Designing a minibinder against S-adenosylmethionine decarboxylase proenzyme

The binder covers a broad face of beta strands on its target, S-adenosylmethionine decarboxylase proenzyme. Leucines and valines share this surface with histidines, other aromatic rings and a few charged side chains. The 89-residue binder meets it mainly through helices 1, 3 and 4.

Target sequence: MTNALGRHVLLEFYGCPPETLTSTDYVEDVLVGAARVSNAHIVNHLFHQFLPYGVSGVVVIEESHYTIHTWPEHGYAAIDLFTCSDDVDVEVAIQYLKDHFKPSKIEKVEVDRGVNFKLEAV

Starting binder: GRPLTRRELVELSNRALDRFEDMDDAEKEVERRALARYLEERGIPFSEEFVRELAERFGPEIAISFLLRLAAAARIILGEPALSFRRSQ

Computed backbone of the complex, before any changes:
């Protein structure tokens, strides 16, 4: 909070019904919706359907972005929530994503940007 | 060695992004293309046109971040060996 550096929340969603992860329009609506309900100010967004399956996309918000990659055939979505604003309620965004992608299992990792864990090569 | 945890993969990716902030745009584009080539060699699908559009519209850092996350996520769900983004000279 006293640090102007951003928050980076990574979500692994497992066990999502494939139909929630297949449609580019739906995935876009959900990620844009998550940004909106979390009080993020959306600048732009861009989404793409990959062959044979899957959606990847970015919602650009002021001073940061949210990203998603889906694998409908595995019921899996990888979601990144980057934000530099204390006004953005990331927990509201997470709940919205859960409600609309309906994962049966979630893993969450949060990393402060600018304070990196170093992994030394051996 | 021991496989990297998901947290370690993410932190390595964030460290790589911090290094990219010190690069000029030409250097960043070289690194973006190298990463894209790495993904292609592994058979991880992505659209080069889409990634180029991300870089042009939103900057090379967002495009690089997007590709790094894709690589990390593919390793998690496909069970491939850990993606290592090694320090380079």
């Amino acid at each position: 909070m006293t640090n102007a550096l951003g928050r980076h929340v990574l979500l692994e969603f497992y066990g999502c019904p494939p139909e929630t992860l297949t449609s580019t329009d739906y995935v876009e609506d959900v990620l844009v919706g998550a940004a909106r309900v979390s009080n993020a100010h959306i600048v732009n967004h861009l989404f793409h359907q990959f062959l044979p399956y899957g959606v990847s996309g970015v919602v650009v918000i002021e001073e940061s972005h949210y990203t998603i990659h889906t694998w409908p055939e595995h019921g899996y979505a990888a979601i990144d929530l980057f934000t530099c604003s204390d006004d953005v309620d990331v927990e509201v965004a997470i709940q919205y994503l859960k409600d609309h992608f309906k994962p049966s299992k979630i893993e969450k990792v949060e990393v402060d940007r600018g304070v990196n864990f170093k992994l030394e090569a051996v | 060695g021991r496989p990297l945890t998901r947290r370690e993969l993410v932190e390595l990716s964030n460290r790589a992004l911090d290094r990219f902030e010190d690069m000029d745009d030409a250097e960043k584009e070289v690194e973006r293309r190298a990463l894209a080539r790495y993904l292609e060699e592994r058979g991880i699908p992505f659209s080069e046109e889409f990634v180029r559009e991300l870089a042009e519209r939103f900057g090379p850092e967002i495009a690089i971040s997007f590709l790094l996350r894709l690589a990390a996520a593919a390793r998690i769900i496909l069970g491939e060996p850990a993606l290592s983004f090694r320090r380079s000279q």

Structures and outcomes here are all computed, so a model's score settles each comparison rather than an experiment. Each design is made from and compared with the current lead, initially the starting binder. Changes are always to binder residues.

1. What do Glu11Trp and Leu54Phe do, when Glu11 in helix 1 only grazes target Val111 and Leu54 in helix 3 rests on target Leu46 and Val58? Predicted affinity is lower, and the model cannot place the binder reliably. Either larger ring may crowd the interface.

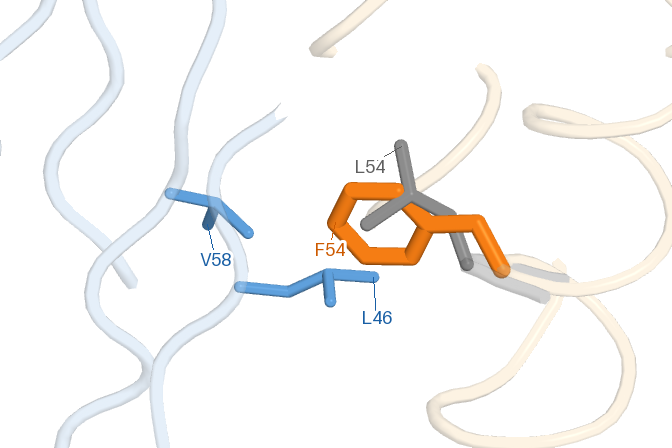
Leu54Phe is shown near target Leu46 and Val58, with the old side chain gray, the new one orange and target residues blue. Only one of the repeated predictions is pictured each time, with dashes for its possible hydrogen bonds; a bond that most other predictions lack is treated as absent in the text.

2. Binder Phe50 in helix 3 covers target Leu46, Phe47 and His48, while Phe66 in helix 4 meets target Ser56, Val58 and His69. How do Phe50Glu and Phe66Tyr fare? This design is less likely to bind, by the model, and its position is uncertain. Burying a new charge or hydroxyl could be costly.

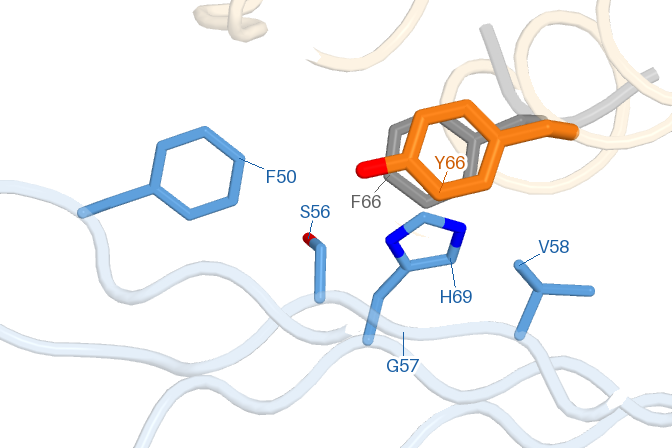
Phe66Tyr is shown with target Ser56, Val58 and His69.

3. In helix 4, Leu70 touches target His69 and Trp71, and Ile77 touches target Trp71, His74 and Tyr76. What follows from Leu70Pro and Ile77Lys? The design is expected to be a far weaker binder, with no dependable arrangement of the complex. Proline may break the helix, while lysine brings charge to a nonpolar contact.

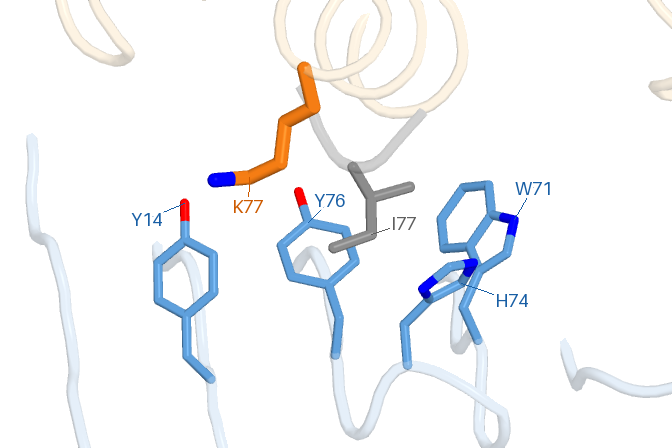
Ile77Lys is overlaid on the earlier pose beside target Trp71, His74 and Tyr76.

4. What about Leu17Ala and Ala73Met, where Leu17 in helix 1 brushes target Arg113 and Ala73 in helix 4 sits against target Trp71 and Tyr76? The score is about the same, so the current lead stays. Methionine keeps both partners and adds target His69, but the binder shifts, perhaps offsetting new contacts with lost ones.

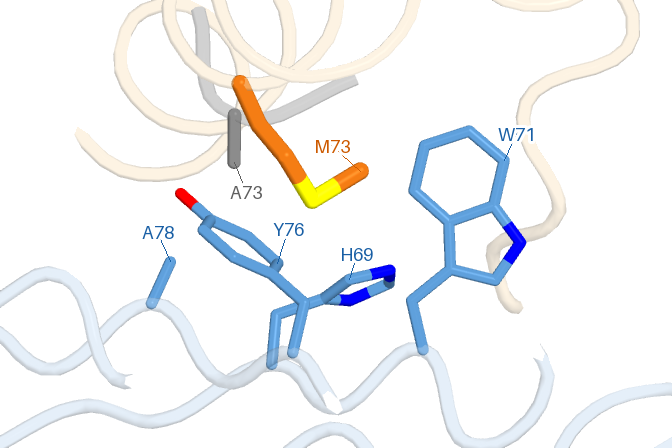
Ala73Met is shown with target His69, Trp71 and Tyr76.

5. How do Glu8Met and Ile77Thr compare, given that Glu8 in helix 1 has no regular partner and Ile77 lies against target Trp71, His74 and Tyr76? The design is inferior by the score and cannot be placed with confidence. Small, polar threonine may cover the target's rings poorly.

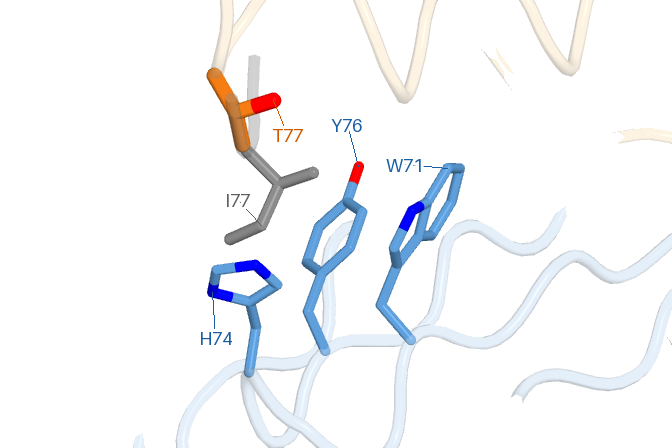
Ile77Thr is overlaid on the earlier pose beside target Trp71, His74 and Tyr76.

6. Binder Leu54 contacts target Leu46 and Val58, and binder Phe66 contacts target Ser56, Val58 and His69. What happens with Leu54Val and Phe66Val? Predicted affinity is higher, and this becomes the current lead. Both valines touch the target only lightly, while binder Arg6 trades a hydrogen bond to target Leu10 for one to Tyr14, and binder Val10 gains target His8 and Val109. Less bulk may let the helices settle differently.

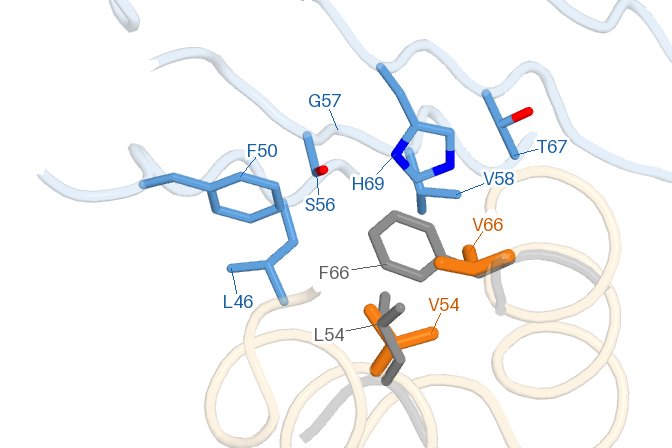
Leu54Val and Phe66Val are shown with target Leu46, Val58, Thr67 and His69.

7. In helix 4, Ile77 now meets target His74 and Tyr76, while Leu78 has no lasting contact. What comes of Ile77Tyr and Leu78Phe? The design is more likely to bind, by the model, and both changes are kept. Tyrosine adds target Tyr14, and phenylalanine reaches target Trp71 and His74. Broad rings probably suit this aromatic patch.

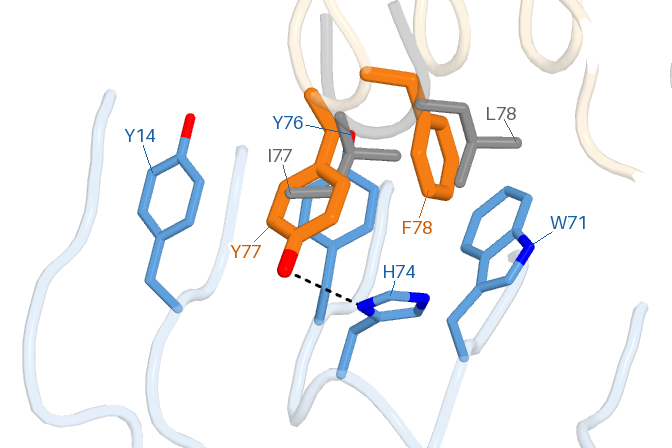
Ile77Tyr and Leu78Phe are shown with target Tyr14, Trp71, His74 and Tyr76.

8. Asp18 in helix 1 forms a salt bridge with target Arg113, and binder Phe50 lies over target Leu46, His48, Ser56 and Gly57. Where do Asp18Glu and Phe50Gln leave the design? It is far inferior by the score. The binder shifts and neither new residue holds a contact, so the lost bridge, the lost ring or both may be responsible.

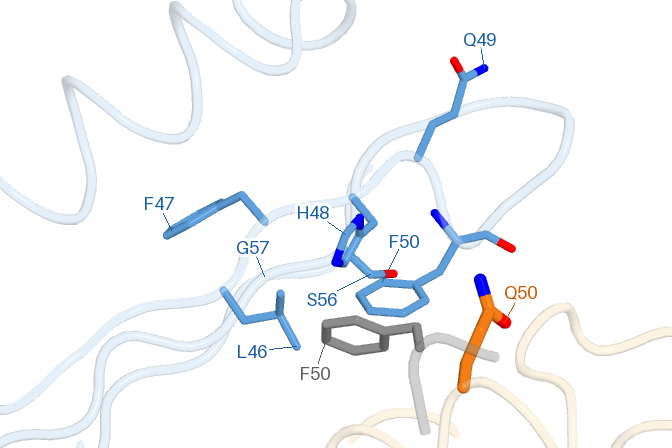
Phe50Gln is shown with target Leu46, His48, Ser56 and Gly57.

9. What do Pro45Arg and Ala73Glu bring, when Pro45 in a binder loop touches target Phe50 and Ala73 faces target Trp71 and Tyr76? Predicted affinity is much lower, and no reliable placement emerges. Glutamate may be poorly accommodated among the rings near target Glu12, and losing proline may loosen the loop.

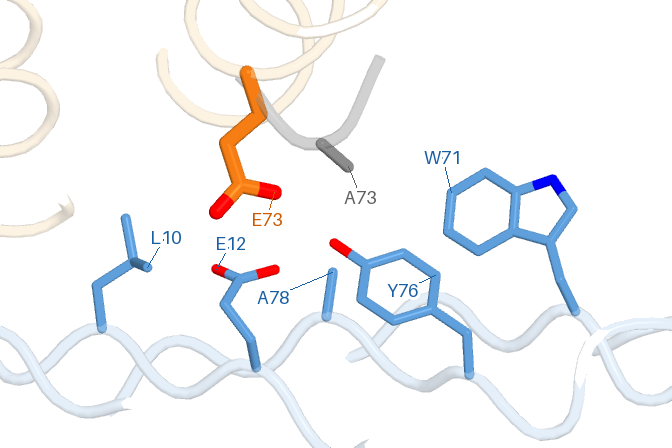
Ala73Glu is overlaid on the earlier pose beside target Glu12, Trp71 and Tyr76.

10. Glu21 in helix 1 lacks a consistent partner, and Ser47 in the binder loop skims target His48 and Phe50. What is the effect of Glu21Asp and Ser47Thr? A much weaker binder is expected. Threonine hydrogen-bonds to target His48 and rests on target Phe50, aspartate stays unengaged, and binder Asn14 loses target Arg113. These contacts do not explain so large a drop.

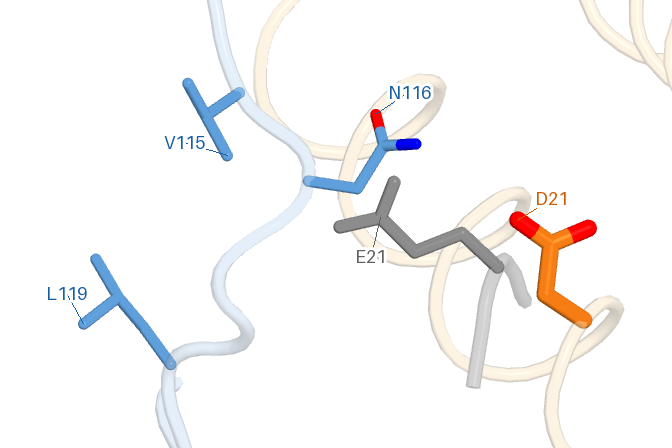
Glu21Asp is shown with target Val115, Asn116 and Leu119.

11. How do Leu70Gly and Tyr77Ser fare, with Leu70 against target His69 and Trp71, and Tyr77 against target Tyr14, His74 and Tyr76? By the model, binding is less likely. Glycine scarcely reaches its partners, serine holds none, and the binder moves. Both changes remove packing surface, and glycine may also destabilize helix 4.

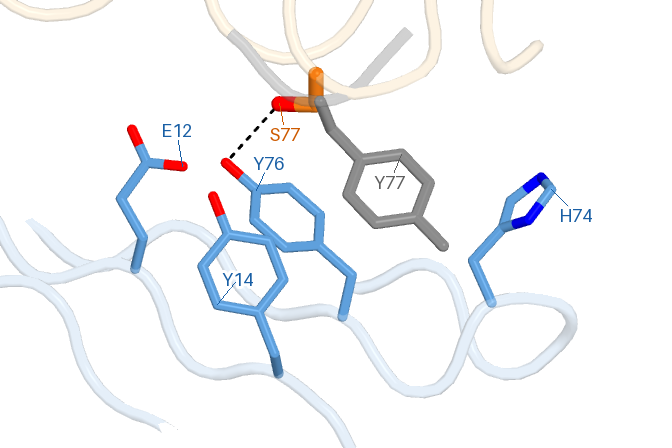
Tyr77Ser is shown with target Tyr14, His74 and Tyr76.

12. Phe46 in the binder loop grazes target Phe50, and Ser65 in helix 4 hydrogen-bonds to target His65. What results from Phe46Tyr and Ser65Arg? The design is inferior by the score. Tyrosine makes no lasting contact, and arginine touches target His65 without the hydrogen bond. It also lies near target Arg113, where like charges may repel.

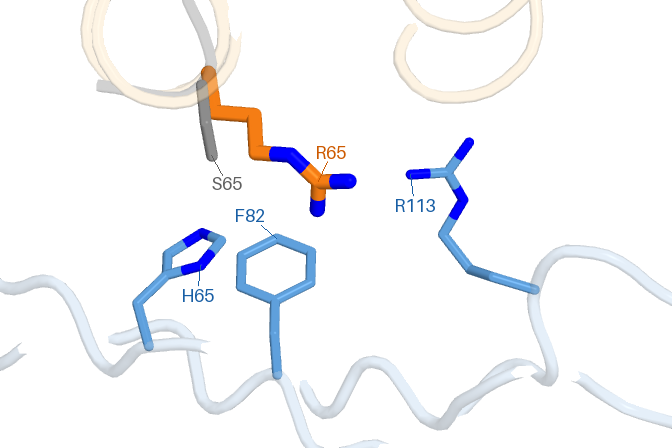
Ser65Arg is shown with target His65, Phe82 and Arg113.

13. Arg7 in helix 1 contacts target Val109 and hydrogen-bonds to the backbone of target Glu110, while Phe85 in a binder loop brushes target Trp71. What about Arg7Ala and Phe85Leu? Predicted affinity is essentially unchanged, and neither change is kept. Alanine just reaches target Val109 and leucine has no regular partner. A new salt bridge from binder Arg6 to target Glu107 may compensate.

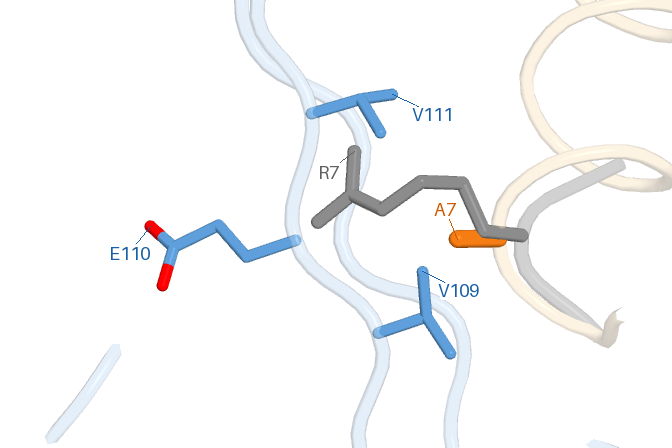
Arg7Ala is shown with target Val109, Glu110 and Val111.

14. What follows from Ile62Ser and Phe85Val, where Ile62 in helix 4 sits on target Val60 and His65, and Phe85 skims target Trp71? The design is far less likely to bind, by the model, which leaves its position unresolved. Since the previous design tolerates losing Phe85, the missing hydrophobic contact at position 62 is the likelier cause.

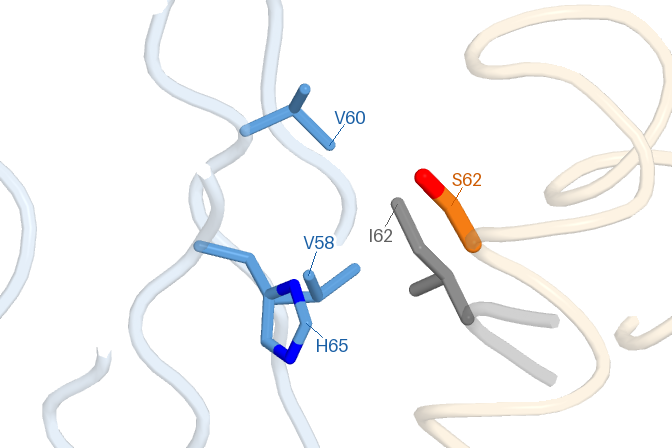
Ile62Ser is shown with target Val58, Val60 and His65.

15. Binder Phe50 covers target Leu46, His48, Ser56 and Gly57, and its helix 3 neighbor Glu53 also touches target Leu46. How do Phe50Thr and Glu53Met compare? Predicted affinity is far lower, with no trustworthy pose. Every design replacing binder Phe50 loses ground, suggesting that its flat ring matters, though each carries a second change.

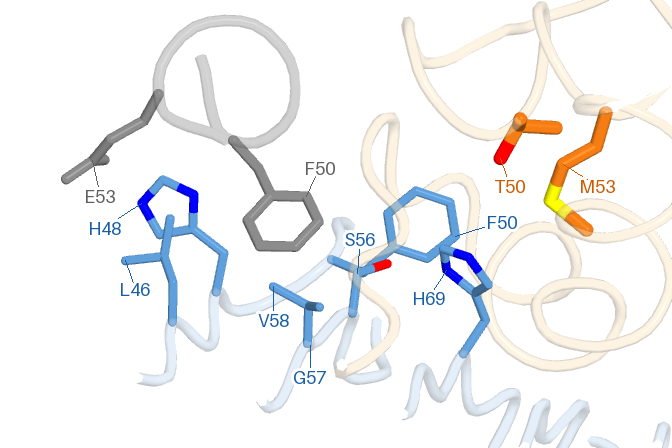
Phe50Thr and Glu53Met are overlaid on the earlier pose beside target Leu46, His48, Ser56 and Gly57.

16. What do Ile62Val and Tyr77Ile do, given that Ile62 meets target Val60 and His65, and Tyr77 meets target Tyr14, His74 and Tyr76? This is expected to be a weaker binder. Valine loses target Val60 and isoleucine loses target His74, so these sites seem to need reach as well as nonpolar character.

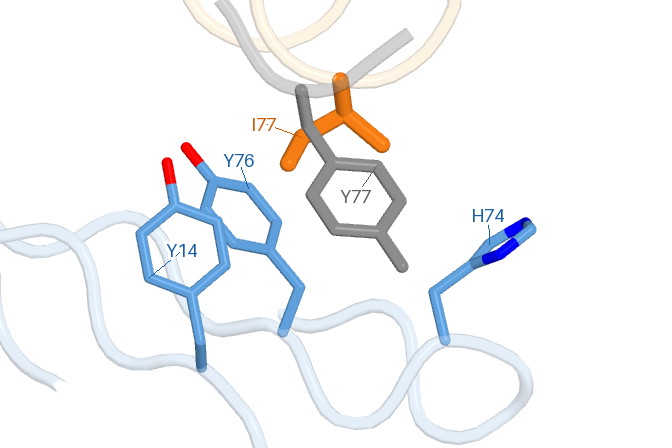
Tyr77Ile is shown with target Tyr14, His74 and Tyr76.

17. Binder Arg7 contacts target Val109 and Glu110. Arg69 in helix 4 forms salt bridges with target Glu12 and Asp80 and a hydrogen bond to the backbone of target Leu11. What happens with Arg7Leu and Arg69Met? By the score, the design is inferior. Leucine has no regular partner, and methionine merely rests against target Asp80. Losing Arg7 is tolerated in design 13, which points to the polar network of Arg69.

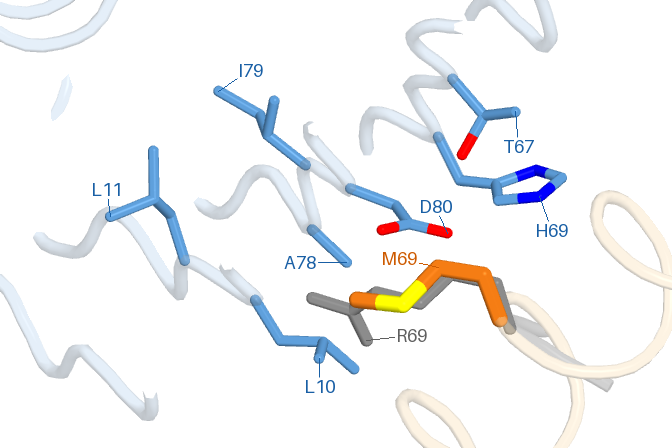
Arg69Met is shown with target Leu10, Leu11, His69 and Asp80.

18. Arg6 in helix 1 hydrogen-bonds to target Tyr14 and touches target Glu107 and Val109, while Ile76 in helix 4 touches target Glu12. What comes of Arg6Leu and Ile76Val? The design is expected to be a stronger binder and becomes the current lead. Leucine lies against target Leu10, Glu12 and Val109, valine only grazes target Glu12, and binder Asn14 gains a hydrogen bond to target Arg113. Leucine may better match the nonpolar strand residues, although the two changes cannot be separated.

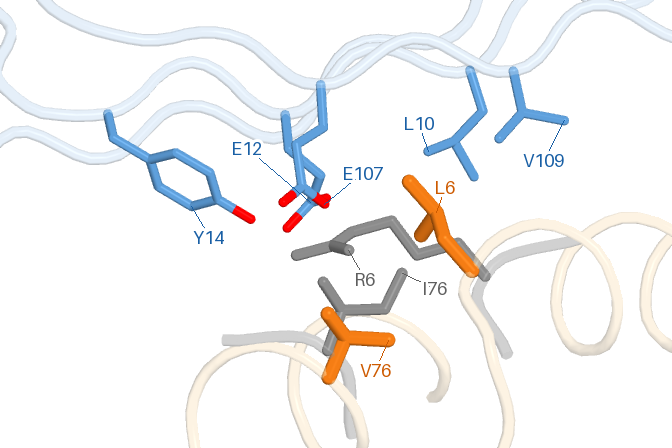
Arg6Leu and Ile76Val are shown with target Leu10, Glu12, Tyr14, Glu107 and Val109.

19. What is the effect of Leu12Ala in helix 1 and Glu61Asp in helix 4, where neither old residue consistently touches the target? The design is superior by the score, and both changes are kept. Neither new residue holds a contact, though binder Val76 now rests against target Glu12. The contacts offer no clear explanation.

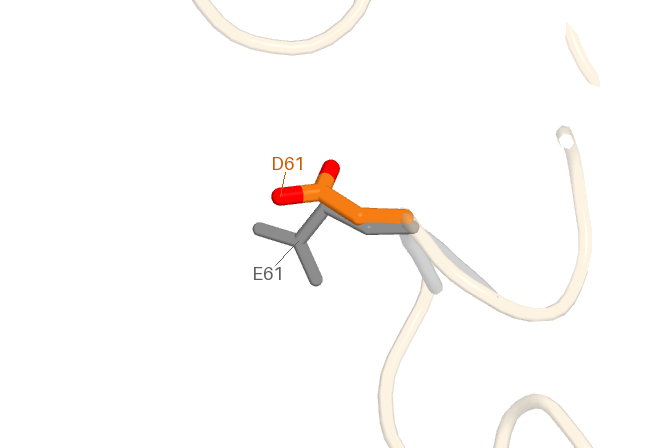
Glu61Asp is shown with no target residue close enough to draw.

Design 19 is the best overall, with a confidently modelled interface and far higher predicted affinity than the start. It carries Arg6Leu, Leu12Ala, Leu54Val, Glu61Asp, Phe66Val, Ile76Val, Ile77Tyr and Leu78Phe.

Final binder: GRPLTLRELVEASNRALDRFEDMDDAEKEVERRALARYLEERGIPFSEEFVREVAERFGPDIAISVLLRLAAAARVYFGEPALSFRRSQ

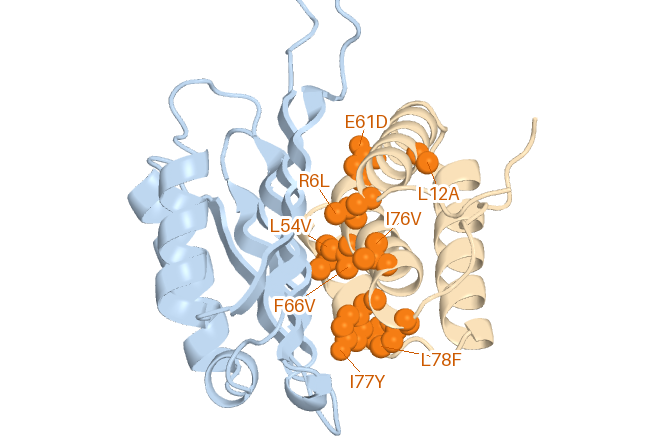
The final complex is shown with the target pale blue, the binder pale orange and side chains that differ from the start as orange spheres.

Because the changes come in pairs, what the target wants at any single position is an inference. The predictions favor aromatic binder residues in two places: Phe50 over target Leu46, His48, Ser56 and Gly57, and Tyr77 with Phe78 against target Tyr14, Trp71, His74 and Tyr76. They favor aliphatic packing from Leu6 on target Leu10 and Val109, Ile62 on target Val60 and His65, and Leu70 on target His69 and Trp71, with compact valines at binder positions 54 and 66. Among polar contacts, they favor keeping Arg69 paired with target Glu12 and Asp80, Asp18 with target Arg113, and Ser65 with target His65.

The predictions disfavor small polar or charged replacements at binder positions 50 and 77, shorter side chains at 62, and proline or glycine at 70. They also argue against a negative charge at 73 near target Glu12 and a positive one at 65 near target Arg113. Even a conservative pair such as Glu21Asp with Ser47Thr can sharply lower predicted affinity.